Binder design against a DUF5069 domain-containing protein

A tyrosine followed by two phenylalanines marks a helix of the target, a DUF5069 domain-containing protein from a Poribacteria bacterium. Acidic residues lie nearby, and a 92-residue minibinder meets this site mainly through its third helix and tail. Every structure and outcome here is a prediction, with no measured affinity behind it.

Target: MNIRSPYDQLAGCTWFARIVDKIRRDQEGTLGEVYQEYLCNPSATDGLFLYFFDIDSDDLVDKVCEGLTDEELERWFLGLEEATPEMIRDWNNFGVTLGTKGPRARLKFEEALQTIYSGRDDPDVQTFYDLIDWDEGRFPNPKREQYFA

Starting binder: METPEEARARAIAEHLFEIKDRTESMESRSPLLNYPDMRAAYDWLLRRLGKIDPEAPEAELAALYDDVRGVFSVLRFSVFLYENFGWRLDEQ

Backbone model:
């Protein structure tokens, strides 16, 4: 299944390419049940992205299901009120550091290790994005380096 | 007989009223507003938005929007983050 890494960008945003791939796979009937549970879920990272940019998930799903290309989705996204260069930068800083700050985020990360990603204990895995790349066979991911240099 | 400038002004005013309504809806439902910095942002937004003149020139409405949009963006995401994750934005 070719779902892009959390670190991959669309319209300059981490995570966005990944949501788009998940929606496309769901439309095709090829998205696994675990991924279906978290798709556009307000209590997961999809929700963080959508609410950061004030996006109604139905609007994004409709655009993807209309068959818009990545380039067309980028143009649509960049036309949104919240899709400013400053907001995109702030989202990327927020997203790529999930799991590394404050005890509440760290507790959530450790909870994920024990429940969803049981048996993952690589000390180089530091963020939620890393954990996903590890689980999906992309860790270590060279693309993360641009965000932590 | 609405001019293009008047149509744009009306669209901005409608957006400002939407921001006002969304801000007002937060008070009764969010314990985040018990924090002084969040309360200050909330109060400031309502004061700035309490005097929307829907007949104002486009430039005046655009200036108001430019003043409030960033504070509203931070506040609405902070409320979402607190309600759904129990996190404050500065504790991430």

Each design changes the running best, initially the starting binder, and is compared with it. Changed positions are always the binder's.

1. Problem: Does R to I at position 76 reduce binding? Solution: Yes, predicted binding falls sharply. In the third helix, the binder's R76 hydrogen-bonds to the backbone of target Y51 and F52, lies against D54 and forms a salt bridge with E82. Isoleucine has neither charge nor side-chain hydrogen-bond donors, which probably explains why the variant cannot be docked reliably. The change is dropped.

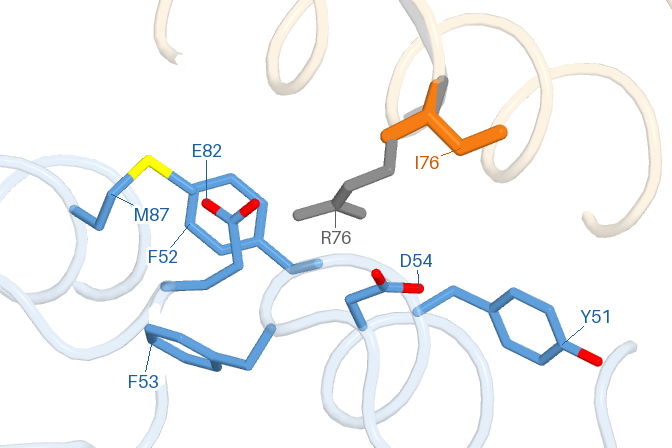
R to I at position 76, overlaid on the earlier pose near target Y51, F52, D54 and E82, with the old side chain gray, the new orange and the target blue. Dashes in these pictures mark polar contacts in a single prediction; the text counts only contacts that most of the models share.

2. Problem: Should I expect R to E at position 22, S to N at 73 and F to R at 80 to boost binding? Solution: No, expect a steep decline. The changes reverse the charge facing target D54, alter a hydrogen-bond partner of E82 and put charge against P42, G47, L48 and Y51. The pose becomes uncertain, blame cannot be divided, and none is kept.

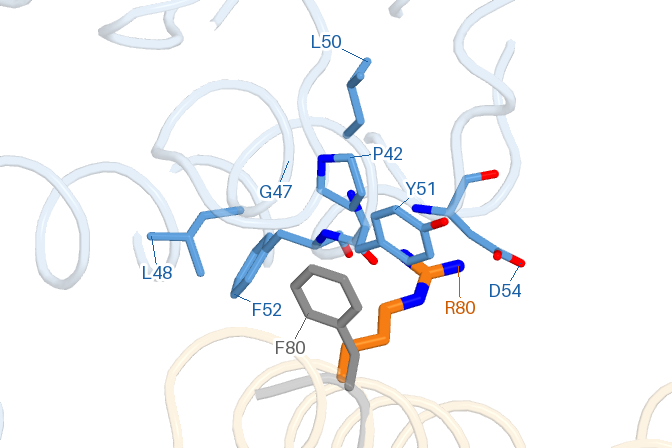
F to R at position 80, overlaid on the earlier pose near target P42, G47, L48 and Y51.

3. Problem: A design introduces R to S at position 76, F to L at 80 and R to H at 88. What happens to binding? Solution: Predicted binding decreases greatly, and all are discarded. No dependable complex emerges. Binder R88, in the tail, has no stable target contact to lose, so the missing arginine at 76 and ring at 80 are the likelier causes.

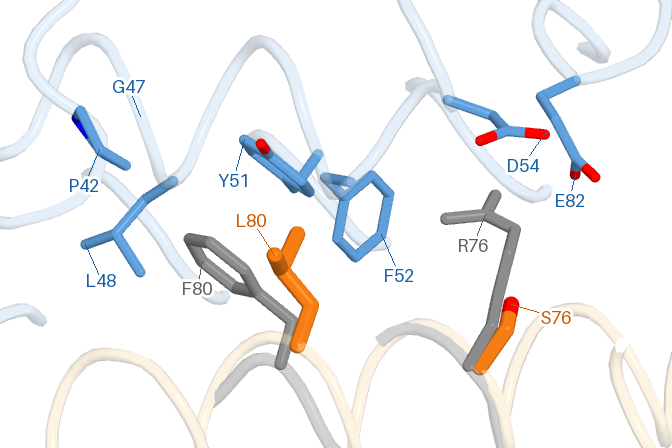
R to S at position 76 and F to L at 80, overlaid on the earlier pose near target L48, Y51, D54 and E82.

4. Problem: Is binding tighter, looser or the same with F to L at position 77? Solution: Much looser, by prediction. From the third helix, binder F77 nestles against target L48, Y51, F52 and F94. Leucine is also hydrophobic but leaves the placement in doubt, suggesting that this aromatic patch needs a broad ring. Phenylalanine stays.

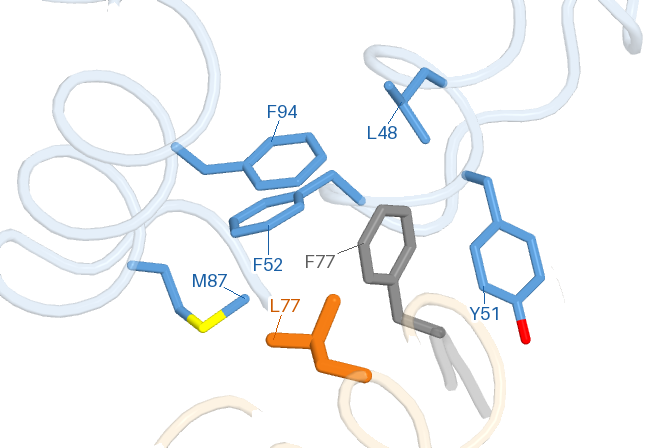
F to L at position 77, beside target L48, Y51, F52 and F94.

5. Problem: Does Y to H at position 65 reduce binding? Solution: Yes, the predicted loss is large. Both side chains hydrogen-bond from the third helix to target E81, and binder Q92 even gains a backbone hydrogen bond with target G102. The contacts do not explain this result. Tyrosine stays.

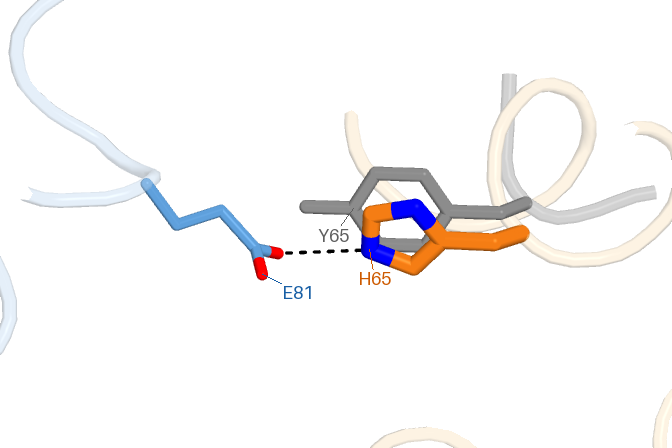
Y to H at position 65, beside target E81.

6. Problem: Should I expect R to V at position 22 to boost binding? Solution: No, expect a severe decline. Binder R22 reaches from the first helix to pair with target D54. Short, neutral valine cannot make that salt bridge, a plausible reason that no trustworthy pose is found. The change is rejected.

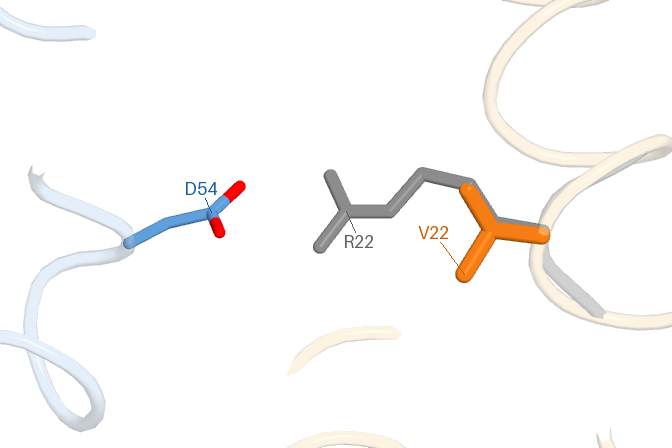
R to V at position 22, overlaid on the earlier pose near target D54.

7. Problem: What happens to binding with F to I at position 80? Solution: It decreases steeply in the prediction, and the change is dropped. Binder F80, in the third helix, rests against target P42, G47, L48 and Y51. With isoleucine the docking is unreliable, perhaps because a branched chain cannot cover that surface as a flat ring does.

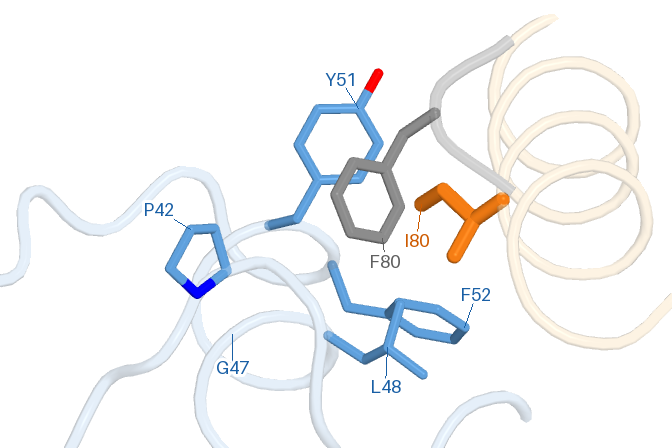
F to I at position 80, beside target P42, G47, L48 and Y51.

8. Problem: What is the verdict on F to S at position 77, F to N at 80 and G to W at 86? Solution: Far looser predicted binding, so none carries forward. Small polar groups replace the rings flanking target Y51, and bulk replaces a glycine whose backbone hydrogen-bonds to target R104. The pose is unresolved, and the tryptophan's own effect is unknown.

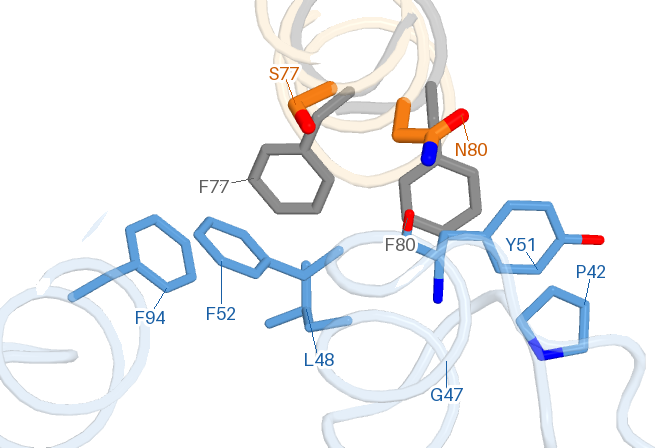
F to S at position 77 and F to N at 80, overlaid on the earlier pose near target L48, Y51, F52 and F94.

9. Problem: Do R to Q at position 69, R to H at 76 and F to Q at 85 reduce binding? Solution: Yes, computed binding drops heavily. The original residues supply salt bridges to target E81 and E82 and cover S43, A44 and L48. Losing charge and nonpolar surface together may be why no convincing complex forms. All are discarded.

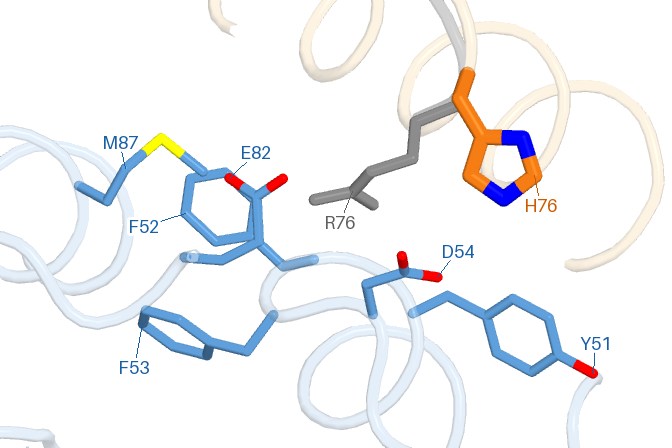
R to H at position 76, overlaid on the earlier pose near target Y51, F52, D54 and E82.

10. Problem: Should I expect F to T at position 85, L to M at 89 and E to D at 91 to boost binding? Solution: No, expect a large decline. Threonine only grazes target L48, where phenylalanine covers S43, A44 and L48, and methionine largely loses leucine's contact with target F94. Aspartate's new backbone hydrogen bond to target G102 apparently cannot offset the thinner packing. None is kept.

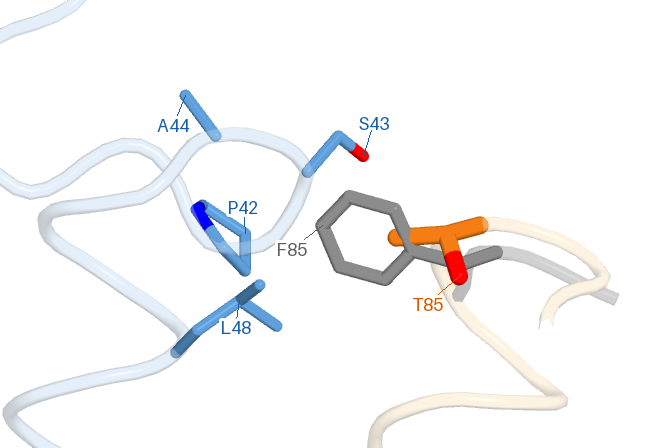
F to T at position 85, beside target S43, A44 and L48.

11. Problem: What happens to binding with F to Y at position 80? Solution: Predicted binding increases. The ring still lies against target P42, G47, L48 and Y51, and the residue now hydrogen-bonds to the backbone of P42, G47 and L48. The added hydroxyl probably anchors a ring that already fits. Elsewhere, binder W87 trades target K108 for L98, and binder S73 loses contact with target M87. This becomes the running best.

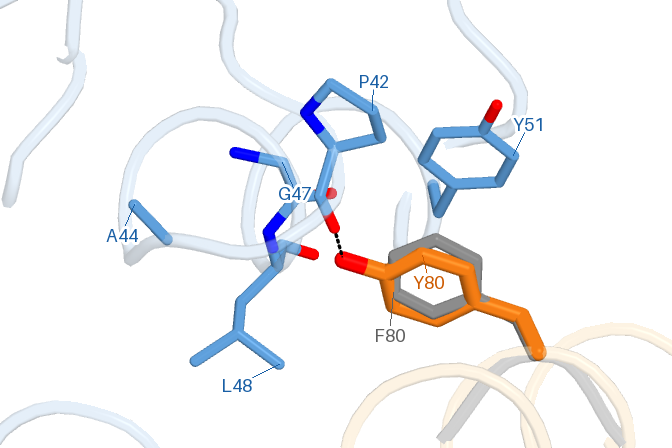
F to Y at position 80, beside target P42, G47, L48 and Y51.

12. Problem: Is binding tighter, looser or the same with R to K at position 22? Solution: Far looser, as modelled. Lysine keeps the positive charge, yet the binder finds no secure placement. Taken with the valine result, this suggests that pairing with target D54 needs arginine's reach and forked tip. Arginine stays.

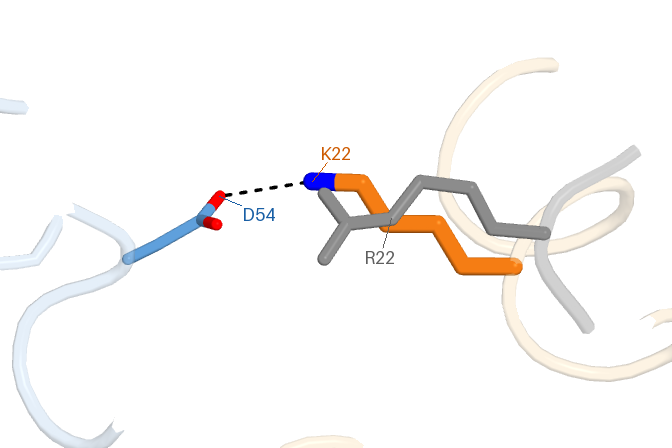
R to K at position 22, beside target D54.

13. Problem: Do H to R at position 15, N to F at 84 and Q to F at 92 reduce binding? Solution: No, they increase predicted binding. In the first helix, R15 forms a salt bridge with target E81, which histidine only brushes. F84, in the third helix, turns a faint touch on target P42 into firm contact. At the tail's end, F92 gives up hydrogen bonds to target T97 and G102 but rests against F94, K101 and A105. Charge pairing and broader packing may both help, though no change is isolated. All enter the running best.

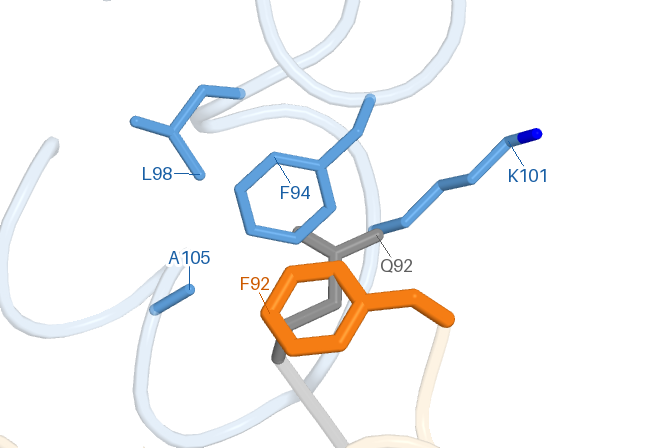
Q to F at position 92, with the old binder overlaid on the new pose, near target F94, K101 and A105.

14. Problem: Should I expect F to Q at position 77 to boost binding? Solution: No, expect a major decline. Glutamine touches target F52 and hydrogen-bonds to its backbone, but loses the ring's contacts with Y51 and F94. As with leucine, the missing aromatic surface seems to matter. The change is dropped.

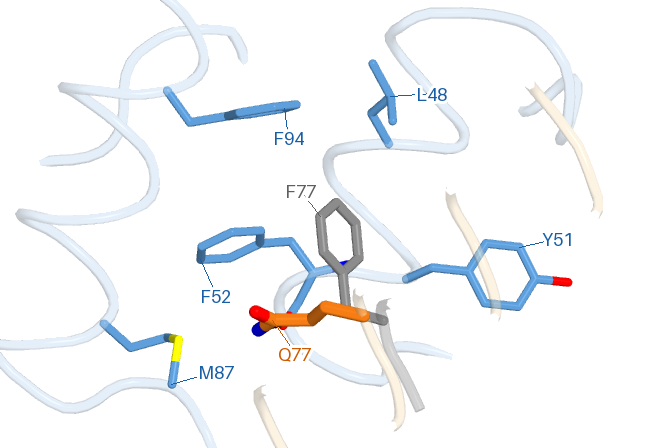
F to Q at position 77, beside target Y51, F52 and F94.

15. Problem: A design introduces Y to Q at position 80, F to Y at 85 and E to Q at 91. What happens to binding? Solution: Predicted binding decreases greatly, with no credible pose. The changes affect contacts with target Y51, A44 and P103, respectively. Losing the ring at 80 is a likely cause, but the others are not tested alone. None is kept.

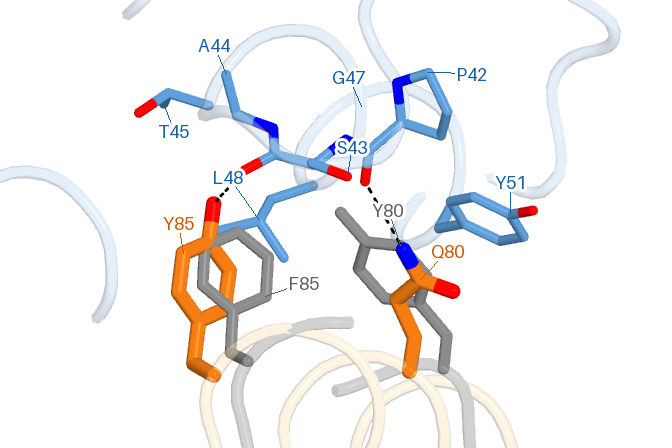
Y to Q at position 80 and F to Y at 85, beside target P42, A44, L48 and Y51.

16. Problem: What is the verdict on R to I at position 15, F to L at 77 and F to Y at 92? Solution: Much looser predicted binding. Isoleucine loses the salt bridge to target E81, and leucine contacts only F52. Tyrosine adds hydrogen bonds to target T97 and the backbone of F94 and L98, so it may not be at fault, especially as the leucine is harmful alone in design 4. All are discarded.

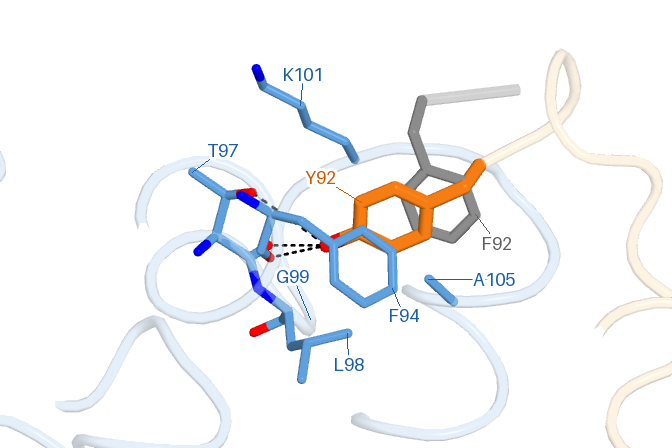
F to Y at position 92, beside target F94, T97, L98 and A105.

17. Problem: Does Y to E at position 80 reduce binding? Solution: Yes, predicted binding falls a long way. Glutamate touches only target Y51, the hydrogen bonds to the target's backbone vanish, and the binder shifts. A carboxylate probably suits neither the nonpolar surface nor nearby backbone carbonyls. Tyrosine stays.

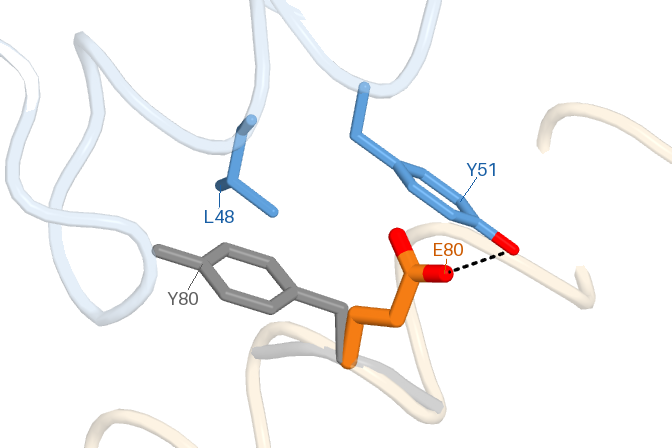
Y to E at position 80, with the old binder overlaid on the new pose, near target L48 and Y51.

The overall best is design 13, which carries R15, Y80, F84 and F92. It has a confidently modelled interface and is predicted to bind far better than the starting binder.

Final binder: METPEEARARAIAERLFEIKDRTESMESRSPLLNYPDMRAAYDWLLRRLGKIDPEAPEAELAALYDDVRGVFSVLRFSVYLYEFFGWRLDEF

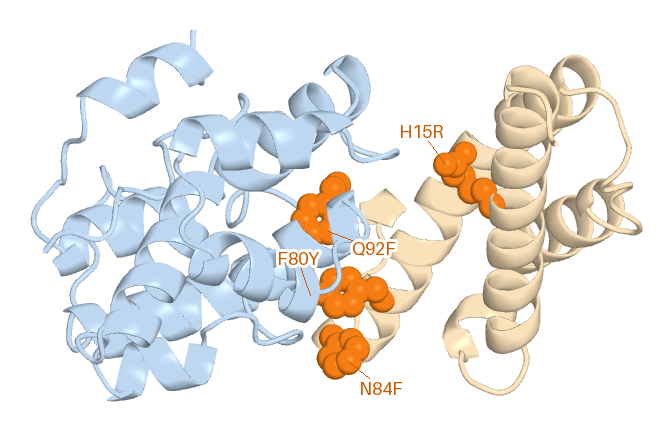
The whole final complex, with the target pale blue, the binder pale orange and side chains that differ from the start as orange spheres.

The predictions favor a binder with an aromatic core flanked by arginines. The core needs phenylalanine at 77 against target Y51, F52 and F94, and tyrosine at 80 for both packing and hydrogen bonds to the backbone around G47. The acidic edge favors arginine at 22 for target D54, arginine at 76 for D54 and E82, and tyrosine at 65 for E81.

Support for R15, F84, F85 and F92 comes only from combined changes, but it points toward further charge pairing with target E81 and rings over P42, L48 and F94. Avoid non-aromatic residues at 77 and 80, and do not assume similar side chains are interchangeable: lysine at 22 and histidine at 65 both weaken predicted binding greatly. A new hydrogen bond appears most useful when the packing around it survives.